Student: What surface does this antibody Fv cover on its target, the group-specific protein from Bacillus?

Tutor: A largely hydrophobic patch of strands and loops, bordered by helices and charged side chains. Every structure and effect here is computed rather than measured, resting on a prediction of how well the partners fit.

Student: The target sequence is: MEHLEKVNRPQNLDEFIQQRCIVAIDKKIEAQLFYKACMKAFGLTKVSFIGTRTFYKNLKNMGLVLKKSNNNKIYIFGLTLK

The starting antibody is: VH: QVQLVQSGAEVKKPGSSVKVSCKASGGTSSSYAISWVRQAPGQGLEWMGWIFPKPDIINYAQKFQGRVIITADESSNTAYMELNSLKSEDTAVYYCAKFTATYAIVGGTTKDEFEFIWGQGTMVTVSS VL: DIVLTQTPLSLPVSLGDQASISCRSSQSISPSSPFIQLHWYLQKPGQSPKLLIYKISNRSSGVPDRFSGSGSGTDFTLKISRVEAEDLGVYFCSQFNFMKYMTFGAGTKLELK

Folding the sequences together gives this model.
Amino acid sequence: MEHLEKVNRPQNLDEFIQQRCIVAIDKKIEAQLFYKACMKAFGLTKVSFIGTRTFYKNLKNMGLVLKKSNNNKIYIFGLTLK
Amino acid sequence: QVQLVQSGAEVKKPGSSVKVSCKASGGTSSSYAISWVRQAPGQGLEWMGWIFPKPDIINYAQKFQGRVIITADESSNTAYMELNSLKSEDTAVYYCAKFTATYAIVGGTTKDEFEFIWGQGTMVTVSS
Amino acid sequence: DIVLTQTPLSLPVSLGDQASISCRSSQSISPSSPFIQLHWYLQKPGQSPKLLIYKISNRSSGVPDRFSGSGSGTDFTLKISRVEAEDLGVYFCSQFNFMKYMTFGAGTKLELK
């Protein structure tokens, strides 16, 4: 039995979403959780080259909606992790 | 099988408001959005705004920002569009449309889903 | 906002002709993108519009295979291999910027010569 195929690490946000996400109008995810997962997938540690403000702006420009929920956490609407 | 039924035609005076209803019937899905689109006589289609009732997200076209109010009542499967400060150029057929959209390529499972189902339209005539 | 430019605005045909309708986008639309999607609708005379093609090239349920959509980048095409009387009407392209907004092209009227 062969081991799993070598998985290419995503190089950018578009690739991460395509490889690791479900895009759907009924999905959501906490924004901080998503940011952390994305940075981890890029191989970035505690020091990020992209701050959360710029990252959230990029998500909004792609057509996602960011909104604060009843629990004072920011959620991204329109996707979730696989 | 899914049908959208809109409220009847209306004749309005300039400066007044209109509220058009859009009721979904049949095999309605829980994952949906309602879009509002109008068409002036002999003209093309113009998007006004839409509502995603779960999670209560509303976006308006910039042209209508401040004049349009879109709401939904999930208990009655009915969406509403209210257009205020009516002008003669607001004379048009107003459509609601229900859509669902899922775009995912997941190993072993592809879940591409898109539906866009239009209501019958509601003629709104604004005349002095 | 993304602007869609349709050409021609009027397309006179004889039944049985091949017809080709263009939609040009002001921004690039990738066939693989889940966020910006391009669609086509047909509005027959006296009727509401109906979805014809979604995600550039996918036929909606019940749409005959004489309809095909293609394109990438900024240029998209709807083709009808043999026009039938039931195909007459106004064709609109549209784009969805996912959950933010949608826009329409101005329409192409397919009509008999």

Numbering runs sequentially along each chain, not by an antibody scheme. Heavy-chain Y103, in CDR-H3, forms a backbone hydrogen bond with target V23. Briefly, Y103->L and binding?

Tutor: No predicted effect, so the starting design remains our baseline, the best so far, on which each change is made. Leucine holds no lasting contact, and heavy-chain A101, T102 and A104 let go of target I25, A24 and I22. This stretch of pairing may contribute less than its appearance suggests.

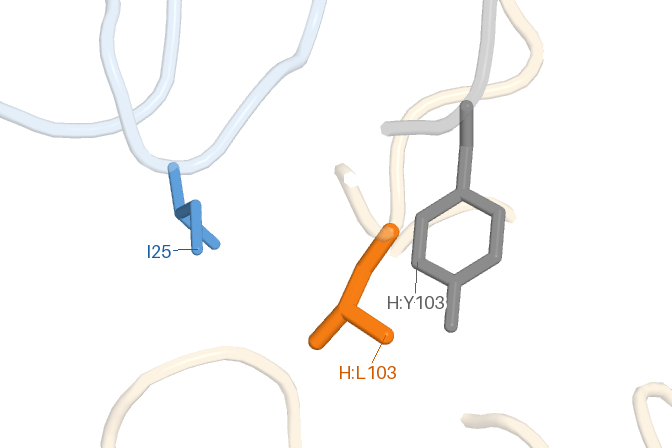
Heavy-chain Y103->L near target I25, with the old binder laid onto the new pose, the old side chain gray, the new one orange and the target blue. The close-ups each come from a single predicted structure, whose polar contacts are dashed; the text follows the consensus of the predictions, so the two can differ.

Student: Light-chain F35, in CDR-L1, rests against target I17, V23, M62 and L64. What would you expect F35->V to do to binding strength?

Tutor: Probably weaken it greatly, so F35 stays. The antibody can no longer be placed reliably on the target. Valine is hydrophobic too, but likely too short to fill this nonpolar site.

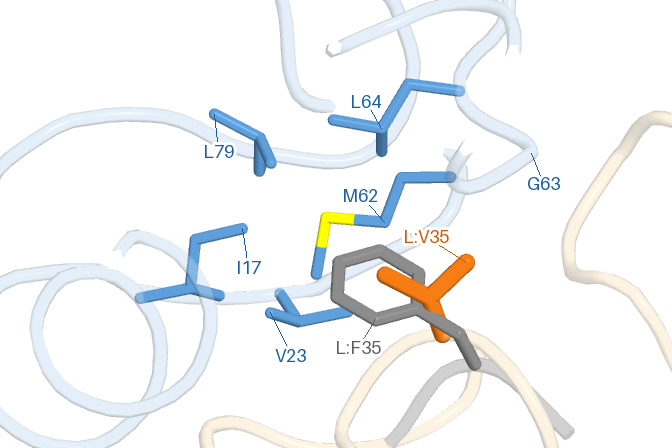
Light-chain F35->V with target I17, V23, M62 and L64.

Student: Light-chain F98, in CDR-L3, lies against target V23, A24, I25, G63, L64 and G78. Does the F98->R design bind less well than the baseline?

Tutor: Yes, far less well in the prediction, and it is dropped. No trustworthy bound arrangement emerges. Arginine presumably brings a charge into a snug, greasy site with nothing to balance it.

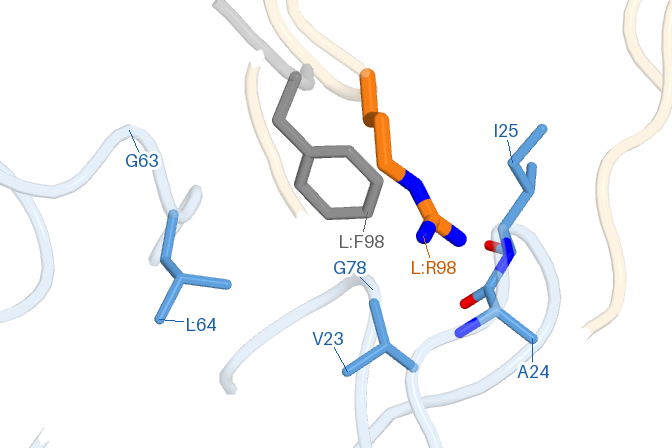
Light-chain F98->R with target V23, A24, I25, G63, L64 and G78.

Student: Heavy-chain F99, in CDR-H3, only grazes target I25. Would the antibody bind better or worse after F99->V?

Tutor: Neither, predicted binding is similar, and the baseline stands. Valine also just brushes target I25, while light-chain F98 loses contact with target G63. A ring seems unnecessary for such a glancing contact.

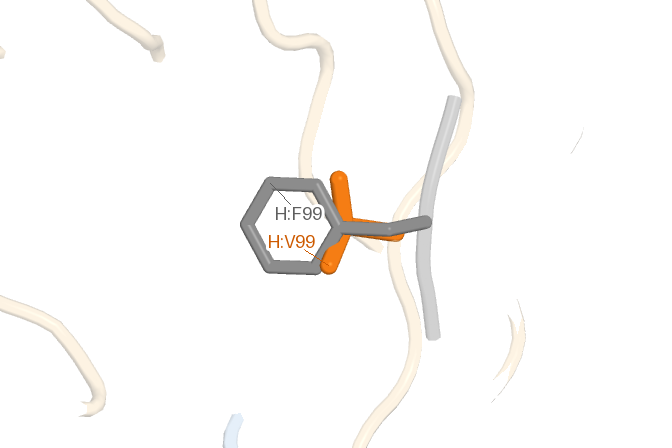
Close-up of heavy-chain F99->V.

Student: Heavy-chain V106, also in CDR-H3, has no consistent contact with the target. Is binding preserved in the V106->I design?

Tutor: Yes, essentially preserved as modelled, so V106 remains. Isoleucine does not engage the target either, and its extra carbon probably has nothing to bury itself against.

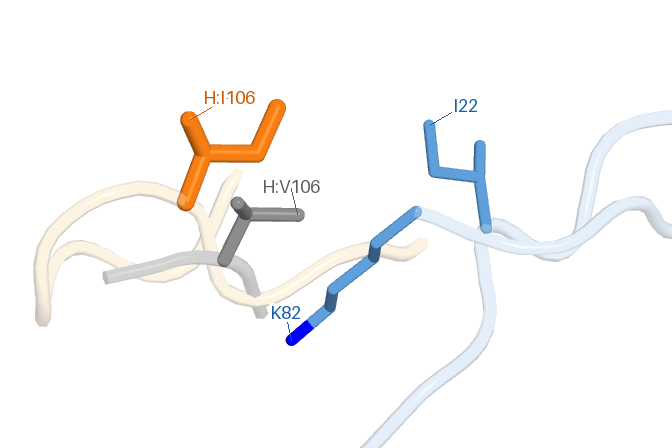
Heavy-chain V106->I with target I22 and K82.

Student: Back to light-chain F98, set between target V23 to I25 and G63, L64 and G78. Briefly, F98->S and binding?

Tutor: It is predicted to impair it severely, and F98 is retained. The complex has no dependable geometry. Small, polar serine likely leaves the site empty. Together with arginine, this suggests a need for hydrophobic bulk, perhaps a flat ring that can lie close to the glycines.

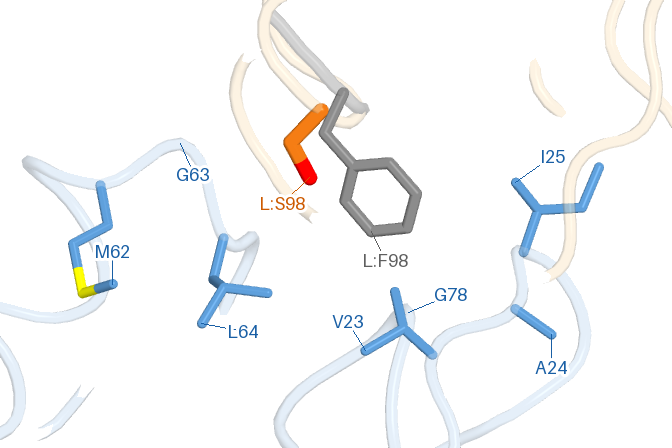
Light-chain F98->S with target V23, A24, I25, G63, L64 and G78.

Student: What, if anything, would you expect from light-chain F35->W, where phenylalanine meets target I17, V23, M62 and L64?

Tutor: Probably no difference in binding, so the baseline holds. Tryptophan covers the same residues. Heavy-chain contacts shift, gaining packing on target I22, D26 and K67 while losing it on A24, along with hydrogen bonds to I25 and K67. Compared with valine, a large aromatic seems to supply what this site needs.

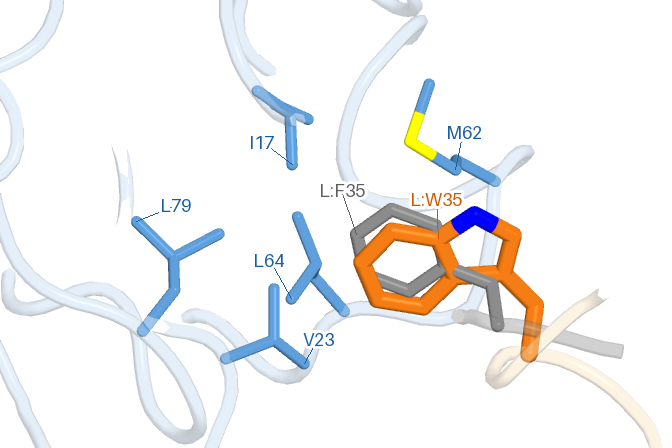
Light-chain F35->W with target I17, V23, M62, L64 and L79.

Student: Light-chain K100, in CDR-L3, hydrogen-bonds to the backbone of target K60 and touches G63. Does the K100->Y design bind less well than the baseline?

Tutor: Yes, it is predicted to bind less well, so lysine stays. Tyrosine keeps the G63 contact but not the K60 bond, and heavy-chain D56 loses its backbone bond to target K67. A flexible, positive side chain may suit the backbone carbonyls near this helix end better than a rigid ring.

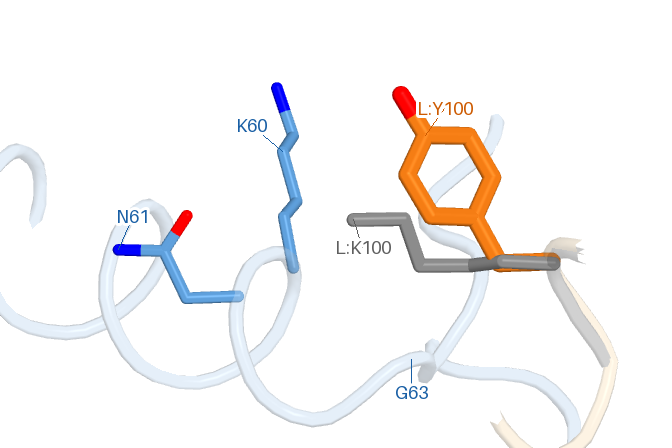
Light-chain K100->Y with target K60, N61 and G63.

Student: Heavy-chain P55, in CDR-H2, sits against target F77. Would binding be better or worse after P55->Y?

Tutor: Better, by prediction, and this becomes the baseline. Tyrosine keeps target F77, extends over D26, K27 and K28, and hydrogen-bonds to the D26 backbone, while its own backbone bonds to K67. The gain could come from wider coverage or from releasing proline's constraint on the loop.

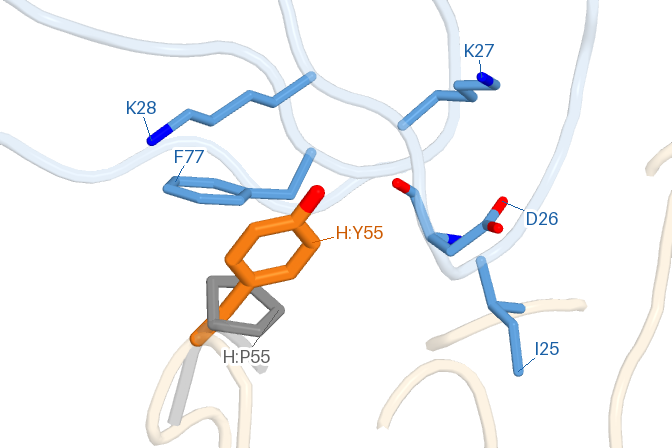
Heavy-chain P55->Y with target I25, D26, K27, K28 and F77.

Student: Light-chain M99, in CDR-L3, contacts target I25 and F77 and pairs backbone to backbone with G63. Is binding preserved with M99->P?

Tutor: No, computed binding is greatly reduced, and the change is discarded. No convincing placement remains. Proline lacks an amide hydrogen and restricts the backbone, so it may break the G63 pairing as well as removing methionine's reach. This design cannot separate those effects.

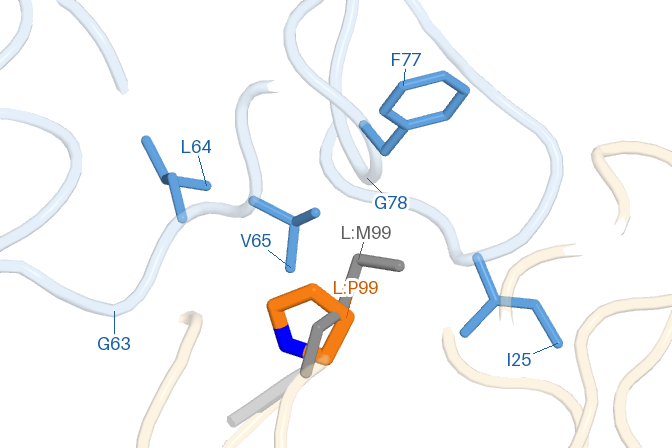
Light-chain M99->P with target I25, G63, L64, V65, F77 and G78.

Student: In the baseline carrying heavy-chain Y55, light-chain K100 simply leans on target G63. Briefly, K100->Y here and binding?

Tutor: The prediction is a large impairment this time, so lysine stays again. Tyrosine still touches G63. Light-chain S32 gains a hydrogen bond to target Q18, and heavy-chain F99 comes away from target I25. These shifts do not explain so large a drop, and since this baseline lacks the K60 bond, that bond cannot be lysine's whole advantage.

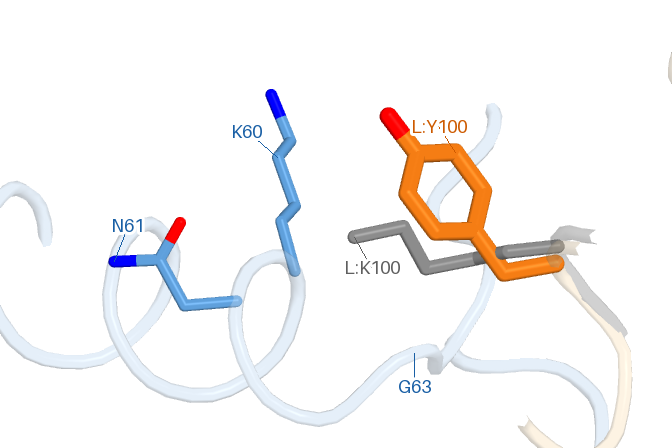
Light-chain K100->Y beside target K60, N61 and G63.

Student: Heavy-chain A33, in CDR-H1, hardly reaches target I25. What would you expect A33->F to do to binding?

Tutor: Probably weaken it, so A33 is kept. The ring does settle on I25, but heavy-chain A101 and Y103 lose their backbone bonds to target I25 and V23. Heavy-chain A104 pairs with V23 instead, heavy-chain I105 meets target Q18, and heavy-chain Y55 leaves target K27. The added bulk may crowd neighbouring loops, costing more than the new contact gives.

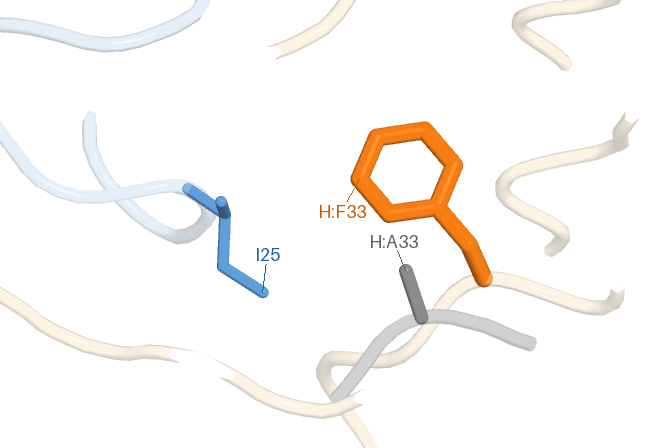
Heavy-chain A33->F with target I25.

Student: Heavy-chain F52, in CDR-H2, presses against target I25. Does the F52->E design bind less well than the baseline?

Tutor: Yes, much less well as modelled, and it is set aside. Glutamate scarcely meets I25. Heavy-chain Y55 loses contact with target K27, and both it and heavy-chain D56 lose backbone bonds to target K67. A carboxylate is likely a poor cover for isoleucine, and nearby target D26 may repel it.

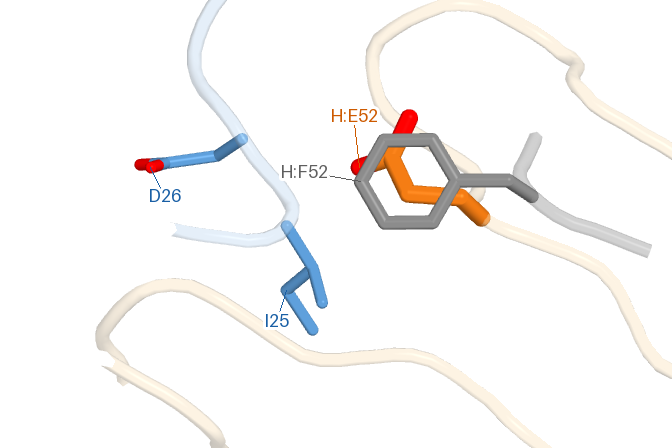
Heavy-chain F52->E with target I25 and D26.

Student: Heavy-chain Y55 spans target D26, K27, K28 and F77, with hydrogen bonds to D26 and K67. Better or worse binding after Y55->V?

Tutor: Neither, it is expected to be similar, and Y55 stays. Valine touches D26 and F77 without those bonds. Heavy-chain K54 gains contact with target D26, heavy-chain D56 loses its K67 bond, and light-chain F98 leaves target A24. So tyrosine's earlier gain may owe more to replacing proline, or to reaching D26, than to its ring or hydrogen bonds.

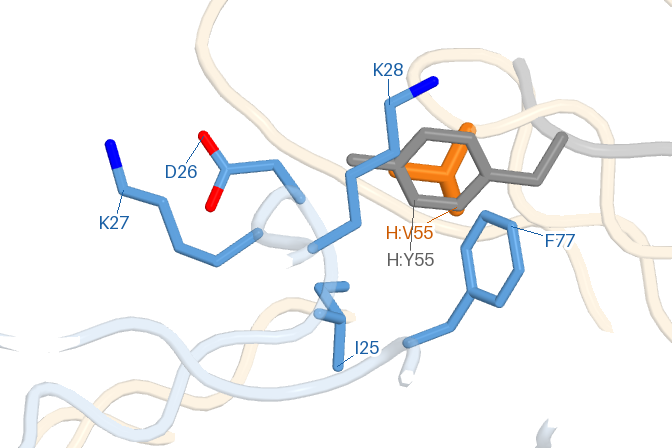
Heavy-chain Y55->V with target I25, D26, K27, K28 and F77.

Student: Heavy-chain Y32, in CDR-H1, makes only faint contact with target I25. Is binding preserved with Y32->F?

Tutor: Yes, essentially preserved in the prediction, leaving the baseline as it is. Phenylalanine has no persistent target contact, and the hydroxyl appears dispensable.

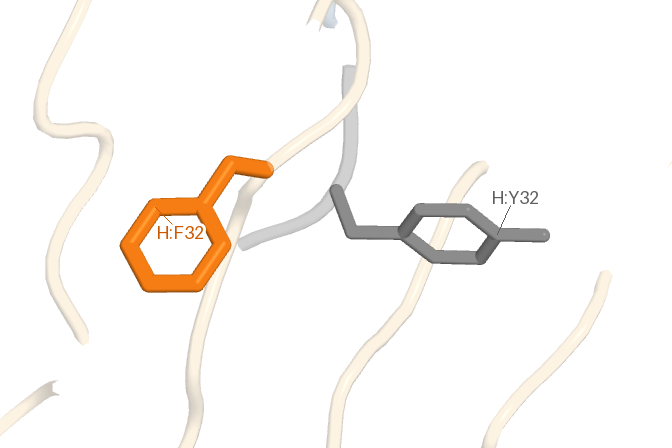
Close-up of heavy-chain Y32->F.

Student: Light-chain I36, in CDR-L1, makes no regular contact with the target. Briefly, I36->L and binding?

Tutor: It is predicted to improve it, and L36 joins the baseline. Leucine does not engage the target either, so contacts offer no explanation. Its different branching might help seat neighbouring light-chain F35, but that is conjecture.

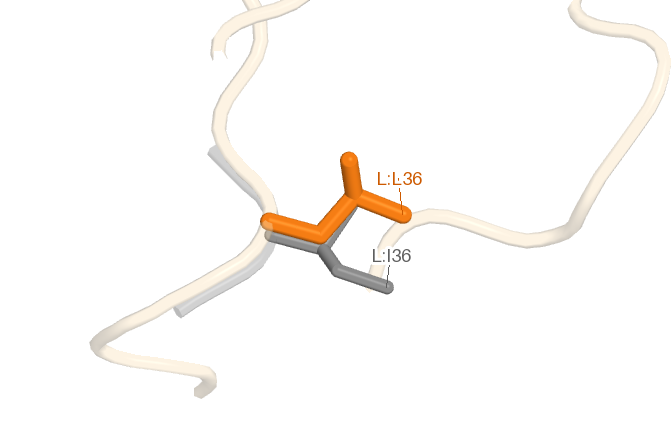
Close-up of light-chain I36->L.

Student: Heavy-chain A104, in CDR-H3, touches target I22. What, if anything, would you expect A104->Y to do to binding?

Tutor: Probably nothing, so alanine remains. Tyrosine still meets I22, heavy-chain Y103 gains packing and a hydrogen bond with target Q18, and heavy-chain K54 bonds to the backbone of target D26. Such polar contacts may do little more than replace bonds to water.

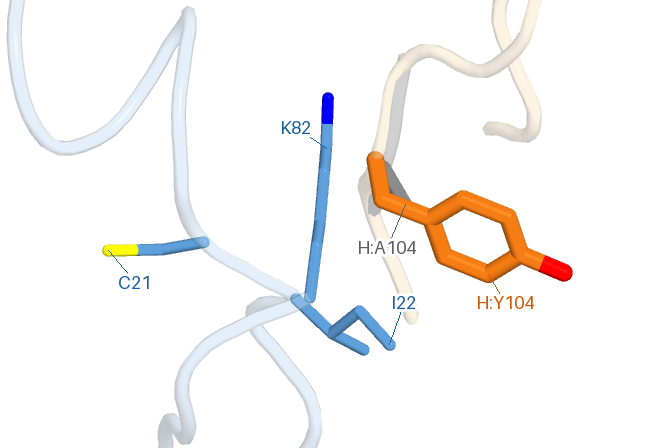
Heavy-chain A104->Y with target C21, I22 and K82.

Student: Next door, heavy-chain I105 rests on target Q18, and its backbone bonds to target K82. Does the I105->V design bind less well than the baseline?

Tutor: No, about as well by prediction, and the baseline is unchanged. Valine keeps the K82 bond, which needs no long side chain, and gives up the Q18 contact, which seems to matter little.

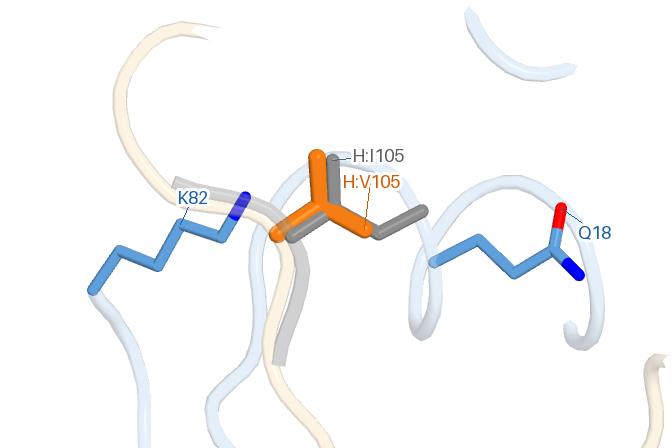
Heavy-chain I105->V with target Q18 and K82.

Student: Which design is best overall?

Tutor: The one carrying heavy-chain P55->Y / light-chain I36->L. It is predicted to bind far better than the start, with moderate confidence in the modelled interface.

Its sequence is: VH: QVQLVQSGAEVKKPGSSVKVSCKASGGTSSSYAISWVRQAPGQGLEWMGWIFPKYDIINYAQKFQGRVIITADESSNTAYMELNSLKSEDTAVYYCAKFTATYAIVGGTTKDEFEFIWGQGTMVTVSS VL: DIVLTQTPLSLPVSLGDQASISCRSSQSISPSSPFLQLHWYLQKPGQSPKLLIYKISNRSSGVPDRFSGSGSGTDFTLKISRVEAEDLGVYFCSQFNFMKYMTFGAGTKLELK

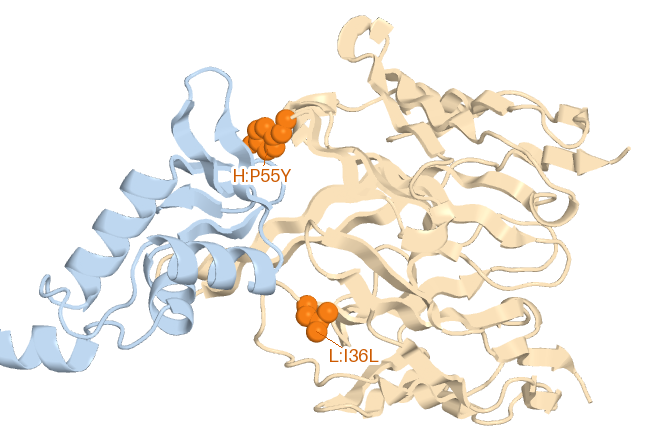
The whole final complex, with the target pale blue, the binder pale orange, and heavy-chain Y55 and light-chain L36 as orange spheres.

Student: What does this target want from a binder?

Tutor: The predictions favor hydrophobic cover over target V23, I25, L64 and their neighbours. That means a large aromatic at light-chain 35, either phenylalanine or tryptophan, and phenylalanine at light-chain 98 and heavy-chain 52. They also favor methionine at light-chain 99, with its backbone free to pair with target G63, and lysine over tyrosine at light-chain 100.

Around that core, they prefer leucine at light-chain 36 and tyrosine over proline at heavy-chain 55, where valine does about as well as tyrosine. CDR-H3 tolerates the changes tried but gains nothing from them. They argue against shrinking the core aromatics or replacing them with charges, against proline at light-chain 99, and against a bulky ring at heavy-chain 33.